Recognition of a hemerythrin family protein by a helical minibinder

The target was a hemerythrin family protein, or possibly one domain of it, with this sequence: MSLLQWKPAYSLAIPSVDLEHREMIAMINECHQRIEEDAKPETIERYLGEIYTGIGAHFALEESMMRRAAYAEYEAHKQDHEELLDQIRDMMDLYDQDIEAGRRELQEKLSDWFGRHFATFDARLHDQLG

Its site was a helical surface where small and nonpolar residues lay between charged ones. The 75-residue binder began as: MFRRMSEEELADLFVSELSREFPGVSRRELRRLFERVKPYYQRIIERFVDDEEEYELFVDALIEAGRKILRVELQ

All structures and outcomes described here were computed, and none was checked by experiment. A script chose the binder edits and applied each set to the working design, the best design up to that point.

At the start, Tyr40 and Tyr41 of the binder's second helix lay against target Ala57. The binder's third helix stretched across the site, with Leu57 near target Arg68, Asp60 paired with target Arg67, Lys68 paired with target Glu63, and Val72 beside target Tyr52.

Variant 1. The third-helix edits p.Ala61Ile + p.Val72Ile were predicted to be harmful and were dropped. Binder Ile61 added contacts with target Ala60 and Ser64, and Ile72 reached target Leu85, but binder Leu57 lost target Ser64 and Met65. The added bulk may have unsettled the helix, although neither edit was tested alone.

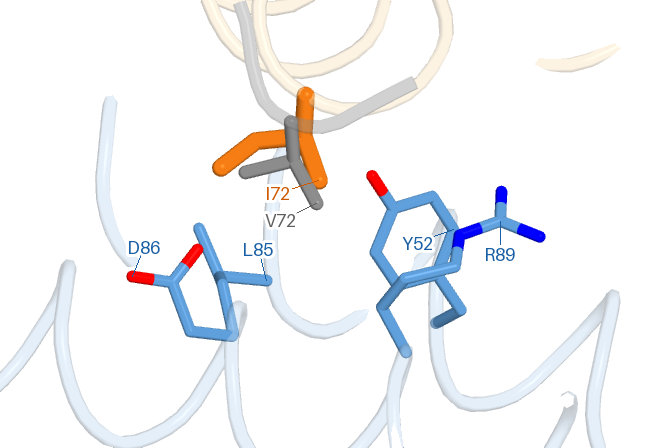
The edit p.Val72Ile, with the old side chain in gray, the new in orange, and target Tyr52, Leu85, Asp86 and Arg89 in blue. Dashes in these pictures mark polar contacts in a single prediction; the text follows the consensus of the predictions, so the two can differ.

Variant 2. With p.Tyr40Thr + p.Val72Trp, predicted binding was weaker, and the working design stood. Binder Trp72 gained a hydrogen bond to target Glu82. Binder Thr40, however, touched only target Ala57, whereas tyrosine had also covered target Gly54 and His58 and hydrogen-bonded to target Glu20. Losing that ring may have outweighed the gain.

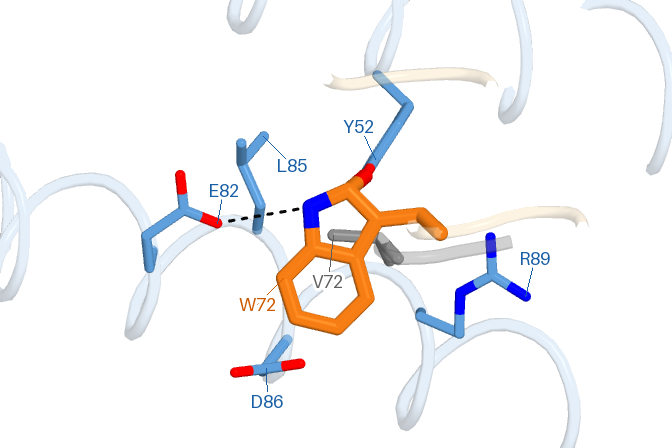
The edit p.Val72Trp among target Tyr52, Glu82, Leu85, Asp86 and Arg89.

Variant 3. The set p.Tyr40Ser + p.Arg47Glu + p.Phe48Trp + p.Glu64Arg made the design far less likely to bind, by the model, and was discarded. No reliable complex emerged to explain why. Plausible costs included removing the binder's Tyr40 ring and reversing the charge of its Glu64, previously paired with target Lys78.

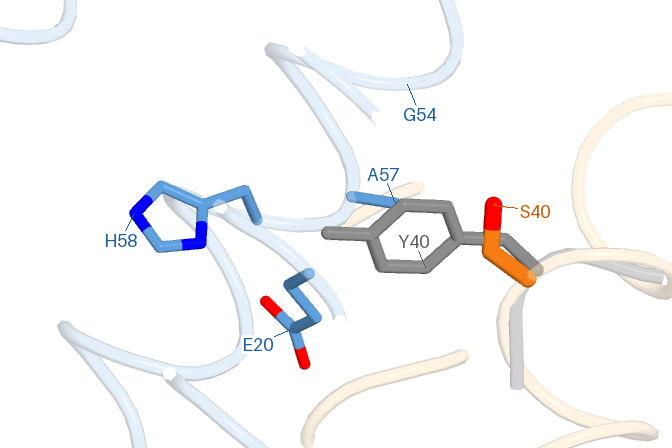
The edit p.Tyr40Ser, with the variant laid onto the earlier pose near target Glu20, Gly54, Ala57 and His58.

Variant 4. Together, p.Tyr41Ala + p.Arg43Lys + p.Asp60Ala + p.Ala65Ser were predicted to be strongly deleterious and were not kept. The binder's placement became uncertain. Alanine could reproduce neither the hydrogen bond from binder Tyr41 to the backbone of target Ala57 nor the links from binder Asp60 to target Ser64 and Arg67, but no single edit could be blamed.

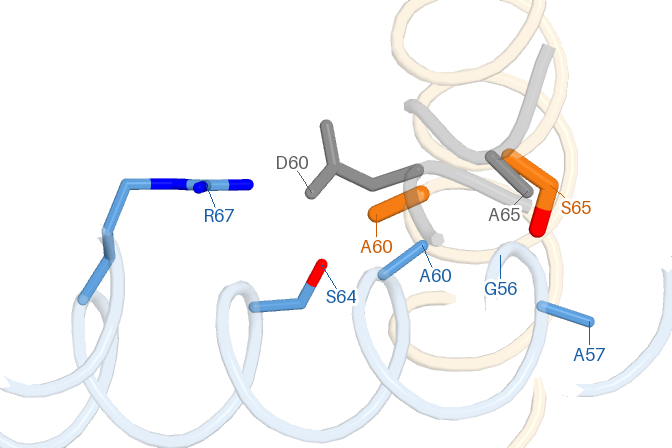
The edits p.Ala65Ser + p.Asp60Ala with target Gly56, Ala57, Ala60, Ser64 and Arg67.

Variant 5. After p.Val37Asp + p.Ile44Phe + p.Ile69Met + p.Glu73Tyr, the modelled interaction got much weaker, and the edits were set aside. Binder Ile44 and Ile69 had rested on target Glu20 and Thr53, respectively, while the other two positions only grazed the surface. Without a dependable bound structure, the cause remained unclear.

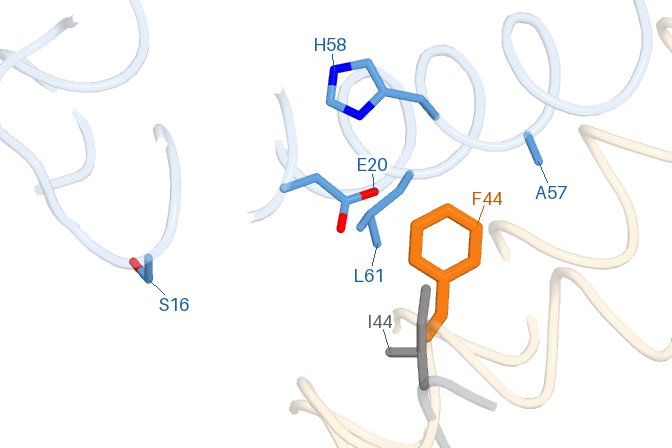
The edit p.Ile44Phe near target Ser16, Glu20, Ala57, His58 and Leu61.

Variant 6. The pair p.Arg36Tyr + p.Ala61Met was predicted to be very harmful and was rejected. The binder could not be placed with confidence. Its second-helix Arg36 had been peripheral, whereas its Ala61 sat directly against target Leu61, so crowding by methionine was one possible cause.

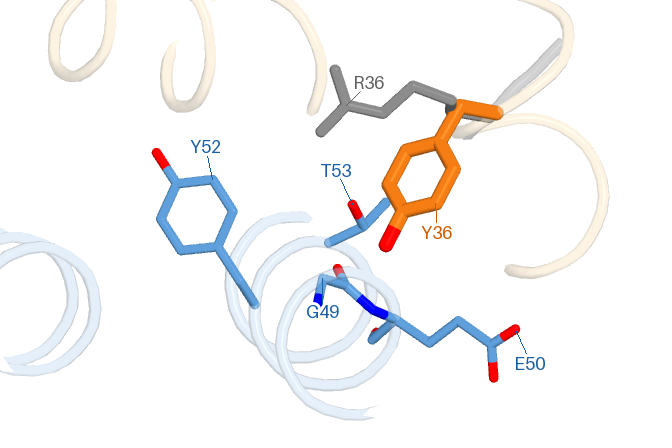
The edit p.Arg36Tyr, with the variant superimposed on the earlier pose beside target Gly49, Glu50, Tyr52 and Thr53.

Variant 7. The charge reversal p.Lys68Glu weakened predicted binding, so lysine stayed. Binder Lys68 had lain along target Phe59, Ala60 and Leu85 while pairing with target Glu63. Glutamate formed a salt bridge to target Lys78 but sat close to target Glu63 and Glu82, which probably repelled it. Binder Asp60 also lost its polar links.

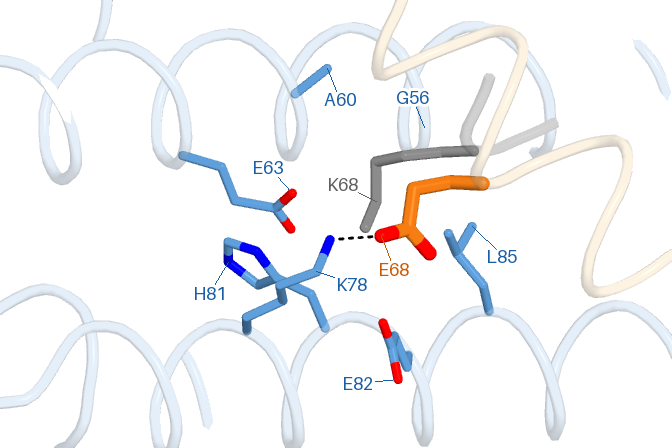
The edit p.Lys68Glu with target Glu63, Lys78, Glu82 and their neighbours.

Variant 8. The third-helix edit p.Leu57Ile was predicted to be helpful and entered the working design. Leucine had touched target Ser64, Met65 and Arg68; isoleucine kept the arginine contact and hydrogen-bonded through its backbone to the serine. Target Arg68 gained a salt bridge with binder Glu56 and lost a hydrogen bond to the backbone of binder Glu53. Branching nearer the backbone may have seated this end of the helix more favorably.

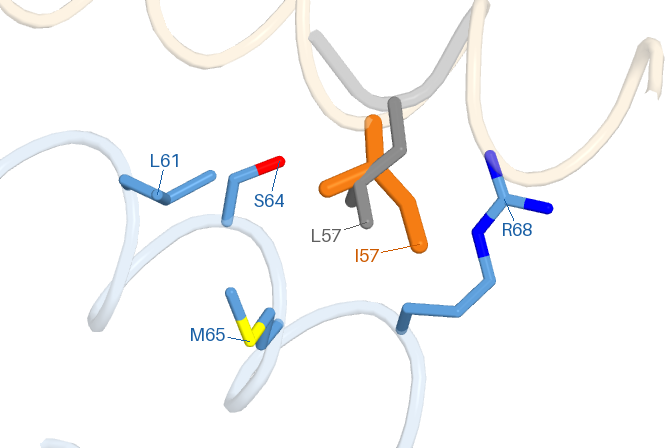
The edit p.Leu57Ile beside target Leu61, Ser64, Met65 and Arg68.

Variant 9. With p.Lys68Leu, the design was less likely to bind, by the model, and the edit was dropped. Leucine touched target Gly56 and Leu85 but gave up lysine's salt bridges, which by then involved both target Glu63 and Glu82. Alongside variant 7, this suggested that the position needed positive charge as well as a hydrocarbon stem.

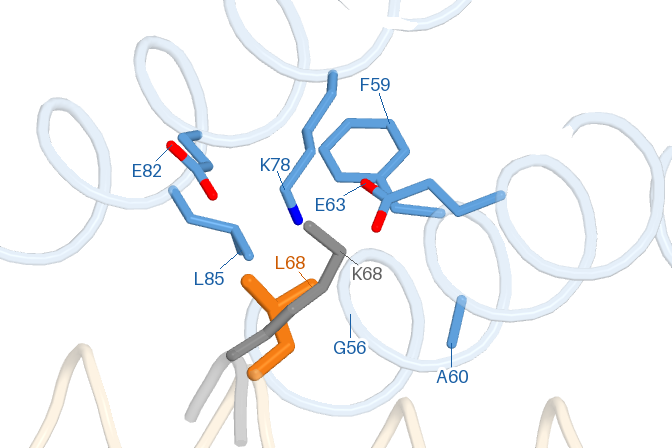
The edit p.Lys68Leu with target residues including Gly56, Glu63, Glu82 and Leu85.

Variant 10. For p.Arg36His + p.Ile57Glu, predicted binding was far weaker, and neither edit was retained. No trustworthy arrangement was found. Shortening binder Arg36 may have broken the hydrogen bond it then made to target Thr53, and glutamate may have replaced isoleucine's nonpolar contact poorly, despite the nearby positive charge of target Arg68.

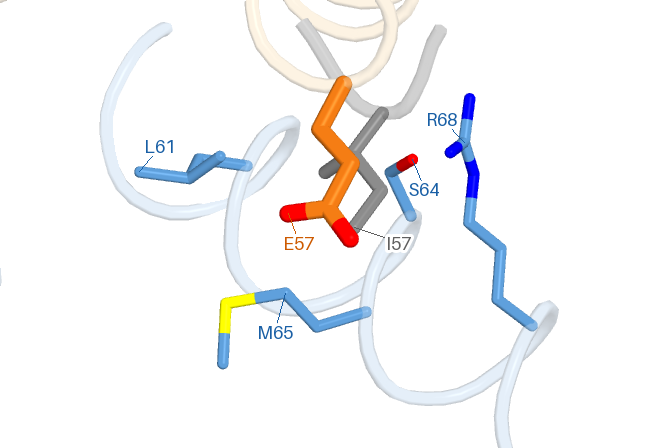
The edit p.Ile57Glu with target Leu61, Ser64, Met65 and Arg68.

Variant 11. On its own, p.Val72Leu strengthened the modelled interaction and was carried forward. Leucine preserved valine's contacts with target Tyr52 and Arg89 and extended to target Leu85 and Asp86, while binder Glu73 gained a hydrogen bond to target Tyr52. The longer side chain apparently filled this patch better. Isoleucine and tryptophan had also reached farther, but accompanying edits had obscured their effects.

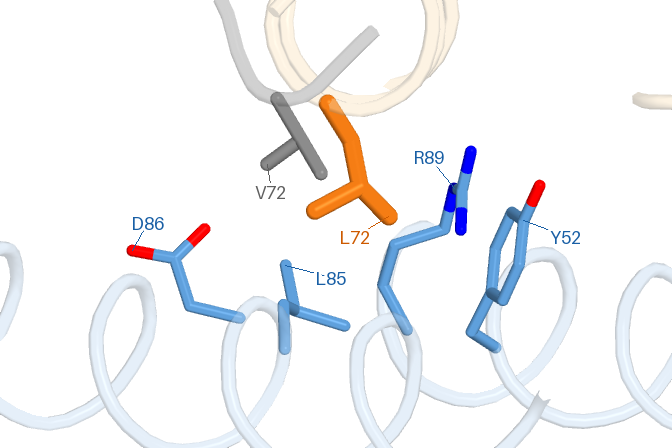
The edit p.Val72Leu among target Tyr52, Leu85, Asp86 and Arg89.

Variant 12. The single edit p.Asp60His was predicted to be severely deleterious, and aspartate remained. Its carboxylate had hydrogen-bonded to target Ser64 and formed a salt bridge with target Arg67, whereas histidine made no lasting contact. The binder shifted, its Tyr40 leaving target Ala57 for target Glu50. This implied that the aspartate helped hold the whole interface in register.

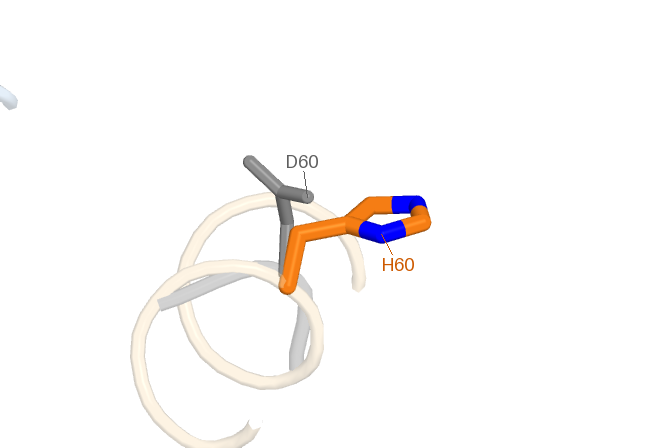
The edit p.Asp60His, with the old binder laid onto the new pose and no target residue near enough to draw.

Variant 13. Combining p.Asp60Leu + p.Ala61Arg left the design much less likely to bind, by the model, and both were discarded. The bound geometry was unresolved. Leucine removed the carboxylate that had paired with target Arg67, and arginine put bulk and charge where alanine had met target Leu61; either could have contributed.

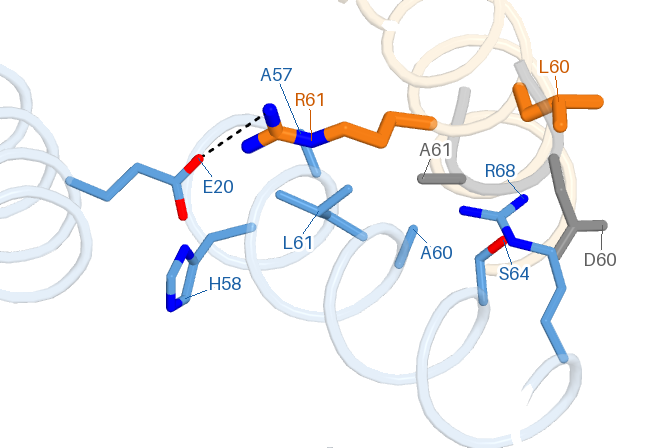
The edits p.Ala61Arg + p.Asp60Leu with target residues including Ala60, Leu61, Ser64 and Arg68.

Variant 14. The pair p.Ile44Trp + p.Ala65Leu was predicted to be beneficial and joined the working design. On the second helix, binder position 44 traded target Glu20 for the nonpolar target Ala57 and Leu61. On the third, Leu65 kept target Ala57 and added target Gly56. Larger hydrophobic groups probably covered this flat patch well enough to offset the hydrogen bonds lost by binder Arg36 and Tyr41, though their separate shares were unknown.

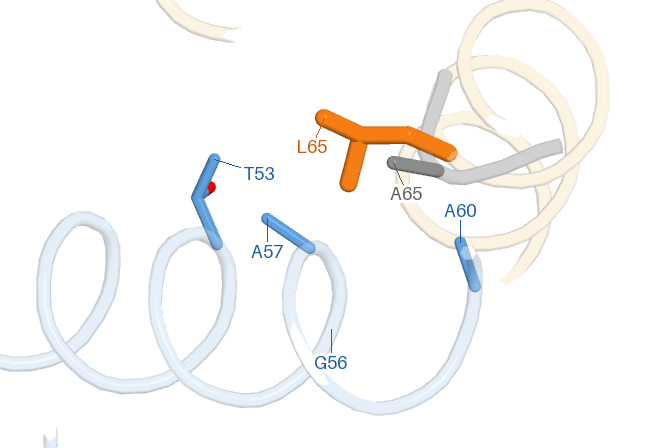
The edit p.Ala65Leu facing target Thr53, Gly56, Ala57 and Ala60.

Variant 15. With p.Ser16Asp + p.Phe48Tyr + p.Phe58Ala + p.Gln75Arg, predicted binding was stronger, and all were adopted. Binder Phe48 had by then lost steady contact, but tyrosine hydrogen-bonded to target Glu20 and touched target Leu61. The binder's terminal Arg75 stayed against target Arg89 and added salt bridges to target Asp86 and Asp90. Binder Ala58 gave up phenylalanine's contact with target Leu61, and first-helix position 16 remained out of contact. The new polar links offered a likely explanation, though none was isolated.

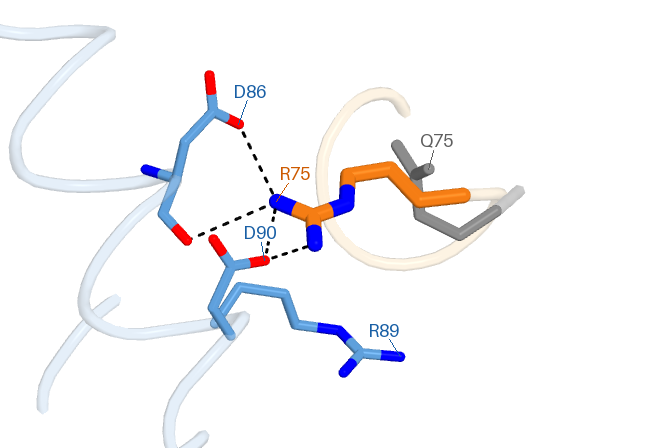
The edit p.Gln75Arg beside target Asp86, Arg89 and Asp90.

Variant 16. After p.Ala61Phe + p.Lys68Asn, the modelled interaction got far weaker, and the working design was unchanged. Binder Asn68 hydrogen-bonded to target Glu63 and Lys78 but lacked lysine's salt bridges and nonpolar contacts. Binder Phe61 reached target Ala57 as binder Trp44 lost it, and binder Tyr48 left target Leu61. Lost charge and crowding may both have mattered.

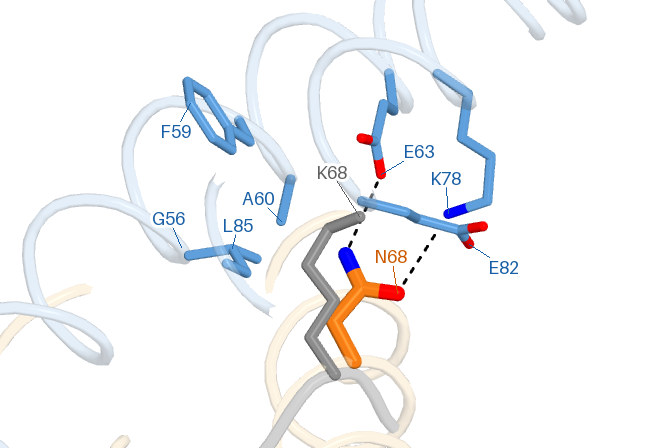
The edit p.Lys68Asn with target Glu63, Lys78, Glu82 and surrounding residues.

The best design was variant 15, which also carried the edits of variants 8, 11 and 14. Its predicted binding was far stronger than that of the starting design, and its interface was confidently modelled. Its sequence was: MFRRMSEEELADLFVDELSREFPGVSRRELRRLFERVKPYYQRWIERYVDDEEEYEIAVDALIELGRKILRLELR

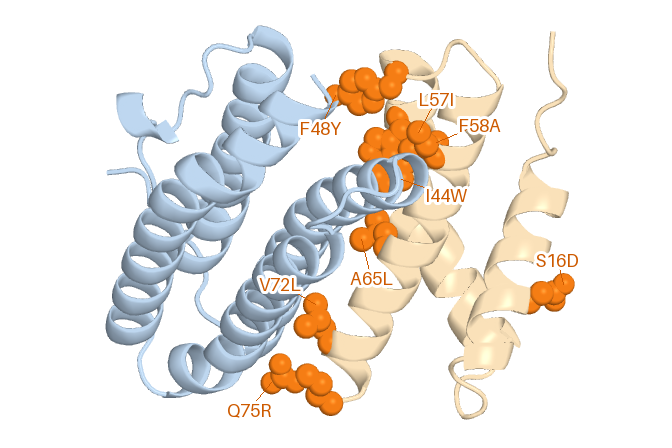
The final complex, with the target in pale blue, the binder in pale orange, and side chains that differ from the start as orange spheres.

For this target, the predictions favored a hydrophobic centre flanked by matched charges. Single edits gave the clearest evidence, supporting a carboxylate at binder position 60 for target Ser64 and Arg67, and a long, positive side chain at 68 for target Glu63 and Glu82. They also favored binder Ile57 against target Arg68 and binder Leu72 against target Tyr52 and Leu85.

Grouped edits less directly supported binder Tyr40, Trp44 and Leu65 as large side chains around target Ala57, binder Tyr48 as a hydrogen-bond donor to target Glu20, and binder Arg75 as a partner for target Asp86 and Asp90. The predictions argued against removing the charge at binder position 60 or 68. They also disfavored every variant that shrank binder Tyr40 or enlarged binder Ala61, although those edits were never tested alone.